Changing a nanobody against a LuxR-type domain

The target is an HTH luxR-type domain-containing protein from Bacteroidota.

Target sequence: MNREKDVVPSIMGIDTQDIKMIELIAEGRTYSEISEELKVKPSKVETLRKLLISKTRTRNTASLVSFAYRYGLLKV

Starting nanobody, numbered sequentially along the chain: EVQLVESGGGQVETGGSLRLSCQASGSISSFNAMAWFRQRPGKEREFVATIRIGDGLATYGSSVKGRFTISRDNAKSTVYLQMNSLKPEDTAVYYCYAFNSYLQSWGQGTQVTVSS

Computed backbone of the complex, before any changes:
């Protein structure tokens, strides 16, 4: 069983943890709540957010959420 | 765990059409979206099209917009890619991809070859 497909680079390069984080952001969760839900340090939450903005070439958290809905990263 | 199986690939002449299918082993209603990616020889996998499962809104890569149409049939747990006006540059392995916040799944791929 080969998992290389799950780690193969894509245009977005976004994994399930990334999608979960964007979902929590869109729900209005605090960094503390996101940290707890994802089981990562609060400092990691900010790092992940910055990476998502960079990967998606969006401008900020608001435009990240907008991009995520358009491309289906978030469920409608 | 959901399995995705692509079908419909093959060889076609420039200007021709093909319709790819991607059937999921279970309901697709739990996915946020399903998408098609492709890998051309010697290139990285690239985005082709995505469809939001909830409302059917589609988004396309610039190289295929106007020529390809992604659609879904929730009752058949299937996503389609209608490919028209095919070009040799569209020659690739096409992969179905499905995801939500808890899992992501890739199909095994189906070869599309567009001859001059």
């Amino acid at each position: 069983m080969n998992r290389e497909k799950d780690v193969v680079p894509s245009i977005m390069g976004i994994d399930t943890q990334d999608i979960k984080m964007i979902e929590l952001i869109a729900e209005g969760r605090t960094y503390s709540e996101i940290s707890e839900e994802l089981k990562v340090k609060p400092s990691k939450v900010e790092t992940l957010r910055k990476l998502l903005i960079s990967k998606t070439r969006t401008r900020n958290t608001a435009s990240l959420v907008s991009f995520a809905y358009r491309y289906g990263l978030l469920k409608v | 765990e959901v399995q995705l199986v692509e079908s419909g690939g093959g060889q076609v002449e420039t200007g021709g059409s093909l319709r790819l299918s991607c059937q999921a082993s279970g309901s697709i209603s739990s996915f946020n979206a399903m998408a098609w990616f492709r890998q051309r020889p010697g290139k990285e996998r690239e985005f082709v099209a995505t469809i939001r499962i909830g409302d059917g809104l589609a988004t396309y890569g610039s190289s295929v917009k106007g020529r390809f149409t992604i659609s879904r049939d929730n009752a058949k747990s299937t996503v389609y890619l209608q490919m028209n006006s095919l070009k040799p540059e569209d020659t690739a392995v096409y992969y179905c991809y499905a995801f939500n916040s808890y899992l992501q799944s890739w199909g095994q791929g189906t070869q599309v070859t567009v001859s001059s």

Every structure and every effect on binding described here is a computed prediction, not a measurement.

Round 1. The binder's Phe99, in CDR3, rests against the target's Ile19, Gly72 and Leu73. What does F99H do?

Prediction: The modelled interface improves, and this variant becomes the incumbent, the best design so far and the base for the next change. His99 still touches Ile19 and Leu73 and forms a hydrogen bond to the Gly72 backbone. A ring with a polar edge probably suits a site where hydrophobic side chains border exposed backbone.

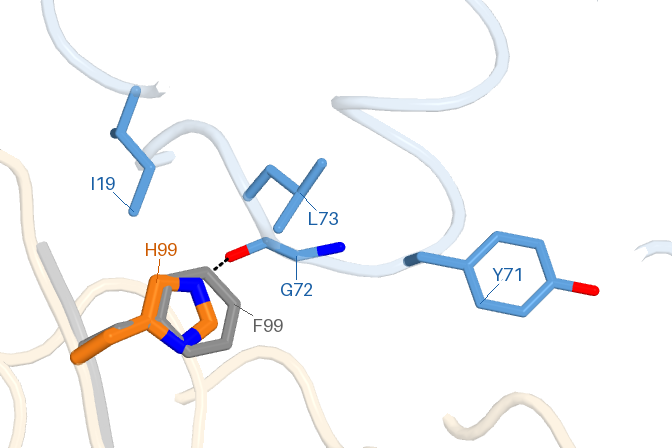
F99H with target Ile19, Tyr71, Gly72 and Leu73, showing the old side chain in gray, the new one in orange and the target in blue. The close-ups each come from a single predicted structure, whose polar contacts are dashed; only those that persist from model to model count as bonds in the text.

Round 2. In CDR2, Arg52 hydrogen-bonds to the backbone of target Tyr69 and lies against Gly72 and Val76. How does R52P fare?

Prediction: It ranks far lower, and the binder cannot be placed reliably. Proline has neither the reach nor the hydrogen-bond donors of arginine, which may explain the loss.

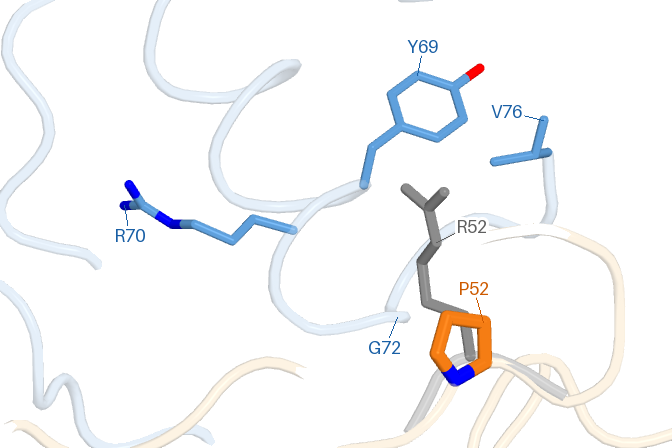
R52P with target Tyr69, Arg70, Gly72 and Val76.

Round 3. Asn32, in CDR1, bonds to the backbone of target Leu73 and contacts Leu73, Leu74 and Lys75. What follows from N32K?

Prediction: A large predicted loss, with no dependable model of the complex. One possible cause is the positive charge brought close to the target's Lys75.

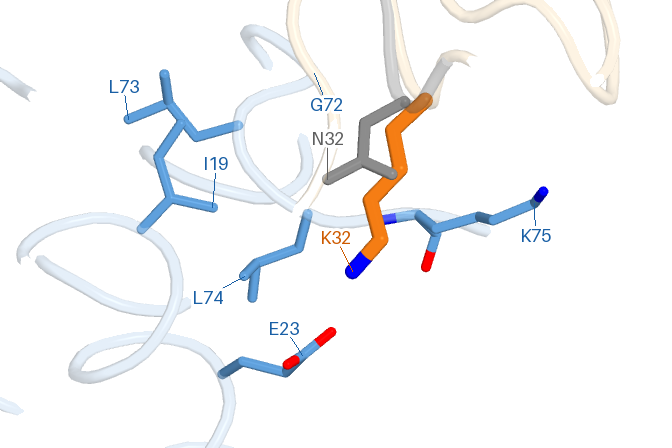
N32K overlaid on the earlier pose, with target Ile19, Glu23 and Gly72 through Lys75.

Round 4. R52V puts a short, branched side chain where the binder's arginine reaches target Tyr69, Gly72 and Val76. What is the effect?

Prediction: The variant is expected to be a much weaker binder, and its position on the target is uncertain. Since valine fares like proline, the likely problem in both is the missing arginine and its backbone bond.

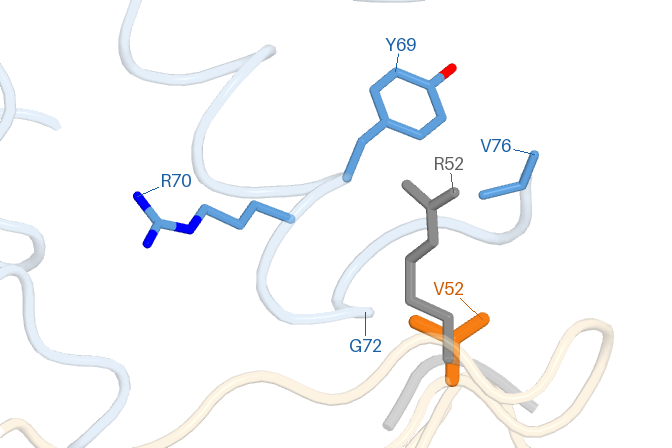
R52V with target Tyr69, Arg70, Gly72 and Val76.

Round 5. N32Y gives the binder an aromatic ring in place of the amide lying along target Leu73 to Lys75. How does it compare?

Prediction: It ranks about level, so Asn32 stays. Tyr32 touches the target's Ile19, Leu74 and Lys75 and hydrogen-bonds to Glu23, but the bond to Leu73 goes, as does the one from binder Ser29 to target Lys75. The gains and losses appear to cancel.

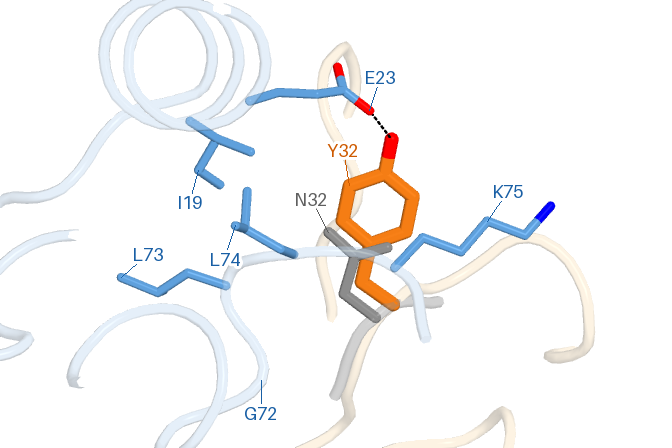
N32Y with target Ile19, Glu23 and Gly72 through Lys75.

Round 6. Asn100, in CDR3, only grazes the target's Thr16 and Ile19. What happens with N100I?

Prediction: The modelled interface deteriorates sharply, leaving no trustworthy pose. Such faint contacts do not explain this, though asparagine may help the loop hold its shape.

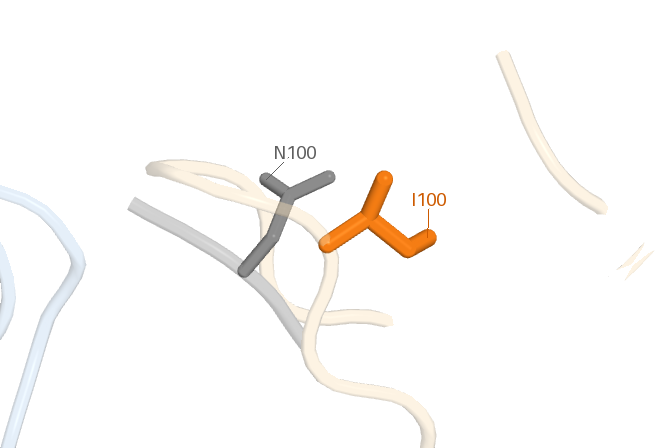
N100I overlaid on the earlier pose, with no target residue near enough to draw.

Round 7. Tyr102, also in CDR3, brushes target Thr16 and Lys20. What does Y102S bring?

Prediction: The ranking hardly moves, and the change is not kept. Ser102 retains only a light touch on Thr16, suggesting that the ring adds little at this edge.

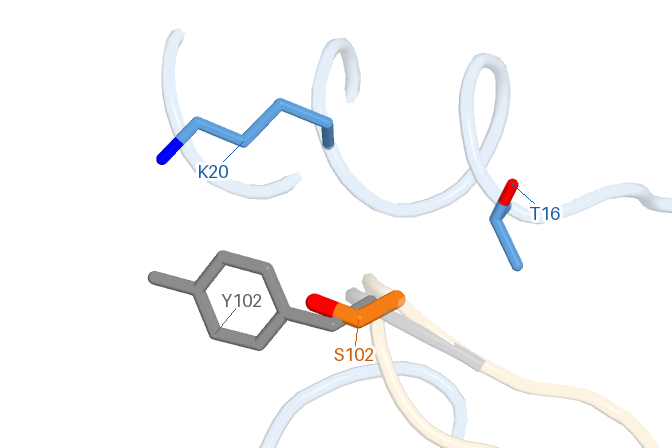
Y102S with target Thr16 and Lys20.

Round 8. Next along the binder, Leu103 makes marginal contact with target Thr16. How does L103E, which adds a negative charge, turn out?

Prediction: There is no clear predicted gain or loss, and the incumbent stands. Glu103 is just as peripheral, although binder Gln104 picks up a hydrogen bond to the Thr16 backbone. The charge is probably tolerated because it remains in water.

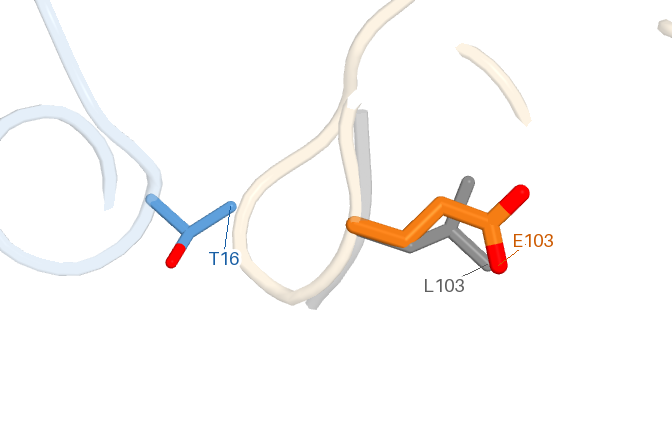
L103E with target Thr16.

Round 9. The binder's His99 sits against target Ile19 and Leu73 and bonds to the Gly72 backbone. What comes of H99N?

Prediction: The design ranks far lower and has no well-defined placement. Asparagine can also donate a hydrogen bond, so polarity alone seems insufficient without the packing surface of a ring.

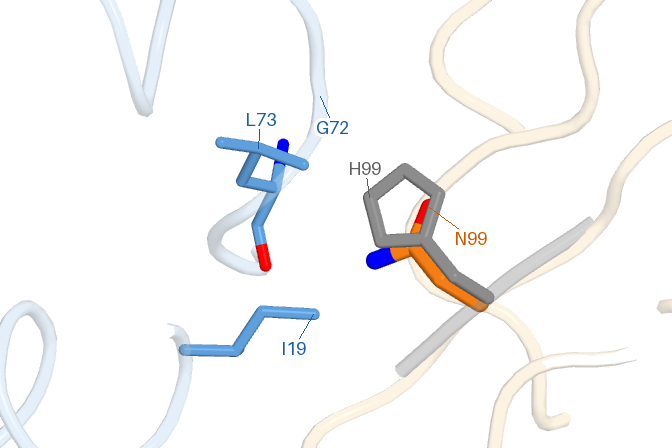
H99N with target Ile19, Gly72 and Leu73.

Round 10. Thr59, in CDR2, hydrogen-bonds to the backbone of target Arg70 and leans on Tyr71. What if T59V replaces its hydroxyl with a methyl group?

Prediction: Binding is expected to be much the same, and Thr59 remains. Val59 lacks the bond but nestles against both Arg70 and Tyr71, so shape may matter more here than the hydroxyl.

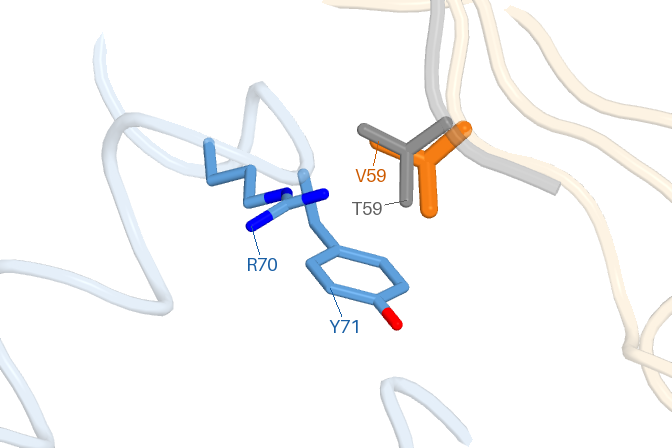
T59V with target Arg70 and Tyr71.

Round 11. Ala33, in CDR1, lies against target Gly72. Where does A33T rank?

Prediction: Far below the incumbent, with no reliable arrangement of the two chains. A branched side chain is probably too bulky this close to the target's backbone.

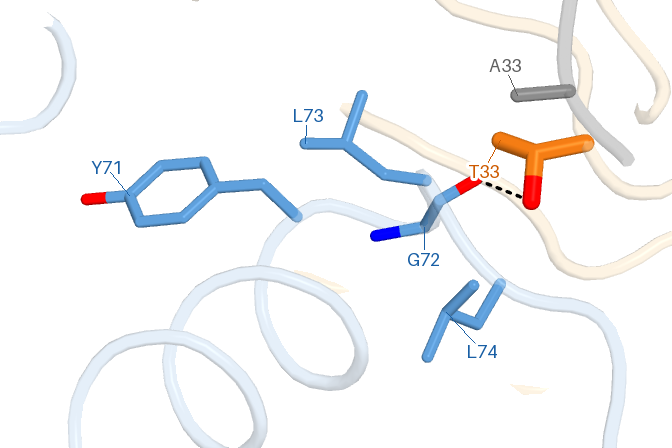
A33T with target Tyr71, Gly72, Leu73 and Leu74.

Round 12. A33G removes the methyl group from the same binder residue, which touches target Gly72. What results?

Prediction: A predicted gain, and A33G joins F99H in the incumbent. Gly33 makes a backbone-to-backbone hydrogen bond with Gly72, while binder His99 gives up its own bond to that residue. Having no side chain plausibly lets the two backbones draw closer.

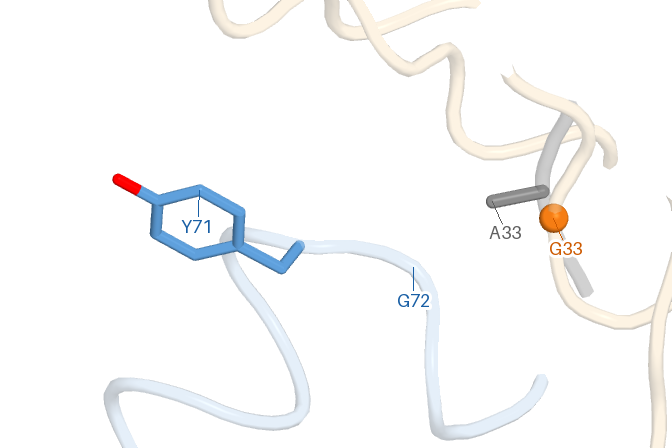
A33G with target Tyr71 and Gly72.

Round 13. The binder's Asn32 still bonds to the target's Leu73 backbone and runs alongside Leu73 to Lys75. What does trimming it with N32A do?

Prediction: The modelled interface deteriorates badly. Ala32 has no consistent contact with the target, and three other links disappear: binder Ser29 to target Lys75, binder Arg45 to target Met12, and binder Gln104 to target Ile14. Position 32 seems to help seat the whole binder.

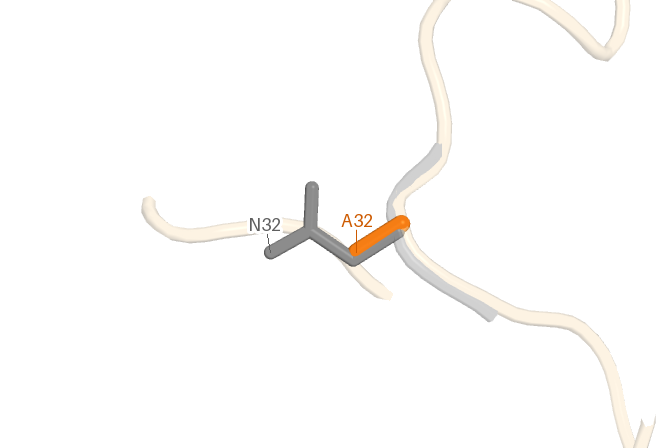
N32A with the earlier binder overlaid on the variant's pose and no target residue near enough to draw.

Round 14. Ser29, in CDR1, uses its backbone to hydrogen-bond to target Lys75. How does S29Q fare?

Prediction: It roughly ties with the incumbent and is not carried forward. Gln29 makes the same bond, presumably because a backbone interaction depends little on the side chain.

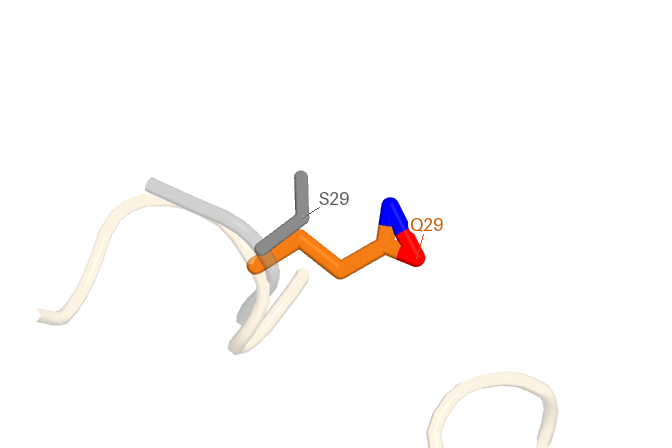
S29Q, with no target residue near enough to draw.

Round 15. The binder's Gly33 pairs its backbone with that of target Gly72. What is the effect of G33K?

Prediction: A much weaker binder is expected, and no credible pose emerges. As with threonine, the likely obstacle is lack of room.

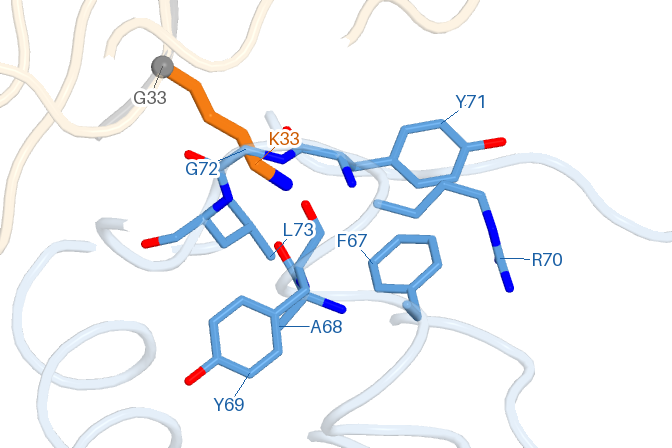
G33K overlaid on the earlier pose, with target Phe67 through Leu73.

Round 16. Ser101, in CDR3, touches Lys20 on a target helix. What happens with S101R?

Prediction: The predicted loss is large. The binder adopts a different pose, in which Arg101 finds no lasting partner on the target. A long, positive side chain beside Lys20 could bring crowding, repulsion or both.

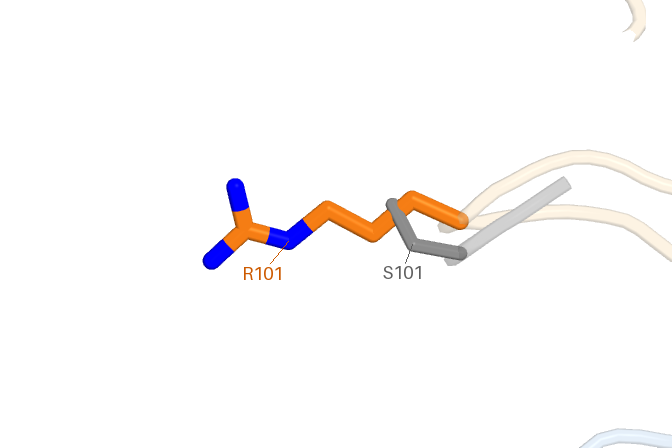
S101R with the earlier binder overlaid on the variant's pose and no target residue near enough to draw.

Round 17. The binder's His99 now contacts target Ile19 and Leu73. How does H99R compare?

Prediction: It ranks much lower, and the complex cannot be modelled with confidence. Like asparagine, arginine lacks an aromatic ring, and its charge is probably costly next to these hydrophobic residues.

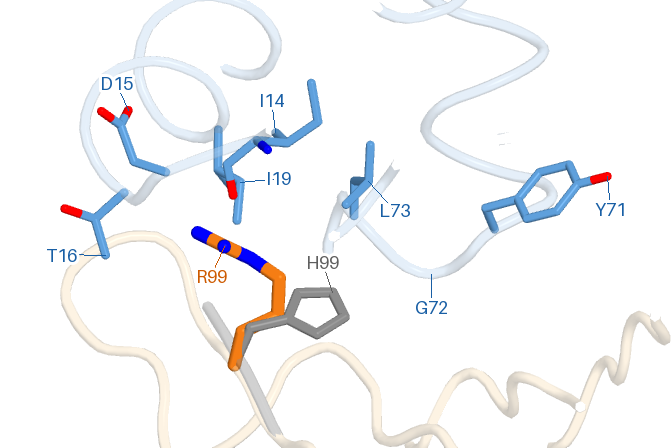
H99R overlaid on the earlier pose, with target residues including Ile14, Ile19, Tyr71 and Leu73.

Round 18. G33S adds a small polar side chain where the binder's backbone bonds to target Gly72. What follows?

Prediction: The modelled interface deteriorates, though less than with lysine, so Gly33 stays. Ser33 touches Gly72 and bonds to its backbone, and binder His99 regains its bond there, but binder Thr50 loses its bond to the target's Tyr71 backbone. The contacts alone do not settle the cause, but even serine may hinder the close approach that glycine allows.

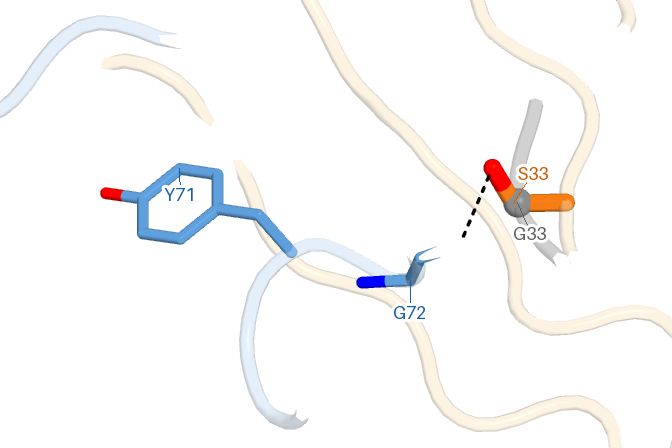
G33S with target Tyr71 and Gly72.

Round 19. H99Y puts a larger, hydroxyl-bearing ring where the binder's histidine meets target Ile19 and Leu73. What does it do?

Prediction: It ranks higher and becomes the incumbent. Tyr99 keeps both contacts, adds target Ile11 and Gly72, and hydrogen-bonds to the Tyr71 backbone, while binder Thr50 loses its bond to that backbone. Tyrosine appears to combine the broad packing of phenylalanine with a polar group able to reach the target's main chain.

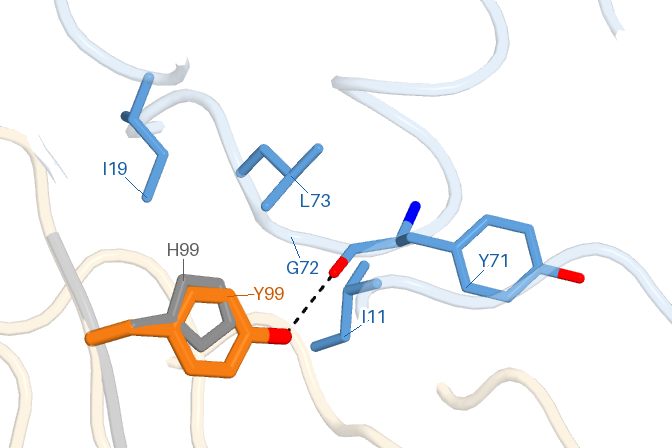
H99Y with target Ile11, Ile19, Tyr71, Gly72 and Leu73.

The best design overall is A33G+F99Y, with position 99 reached by way of histidine. It ranks far higher than the starting nanobody, and its interface is predicted with confidence.

Final sequence: EVQLVESGGGQVETGGSLRLSCQASGSISSFNGMAWFRQRPGKEREFVATIRIGDGLATYGSSVKGRFTISRDNAKSTVYLQMNSLKPEDTAVYYCYAYNSYLQSWGQGTQVTVSS

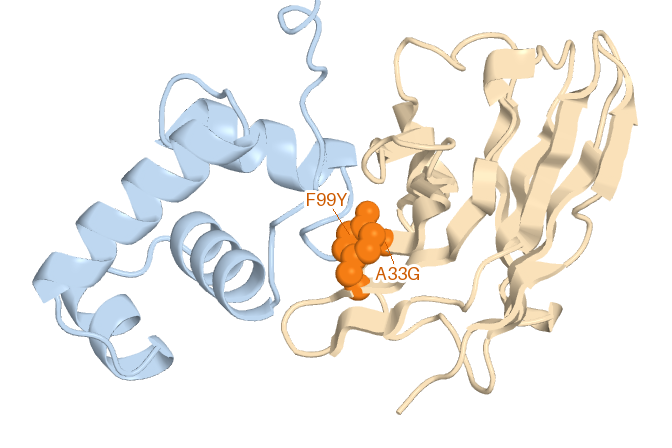
The whole final complex, with the target in pale blue, the binder in pale orange and the A33G+F99Y positions marked by orange spheres.

The predictions favor a binder that hydrogen-bonds to the target's backbone from Tyr69 to Leu73, where a helix runs into a loop, and covers the hydrophobic patch of Ile11, Ile19 and Leu73. At binder position 99 they favor an aromatic ring with a hydrogen-bond donor, tyrosine above all. Position 33 does best as glycine, and position 52 as a long, bond-donating arginine. Position 32 seems to need an uncharged side chain that both packs and hydrogen-bonds, as asparagine and tyrosine do, and position 101 does better with a small serine than with arginine.

In the final model, binder Phe37, Arg45, Phe47, Tyr97 and Trp106 also cover target Ser10 to Met12, although no round tests them. Binder positions 29, 59, 102 and 103 each tolerate the one change tried. The predictions argue against adding a side chain at 33, dropping the ring at 99, shortening 32 or 52, placing positive charge at 32, 99 or 101, and swapping Asn100 for isoleucine, however little of the target it touches.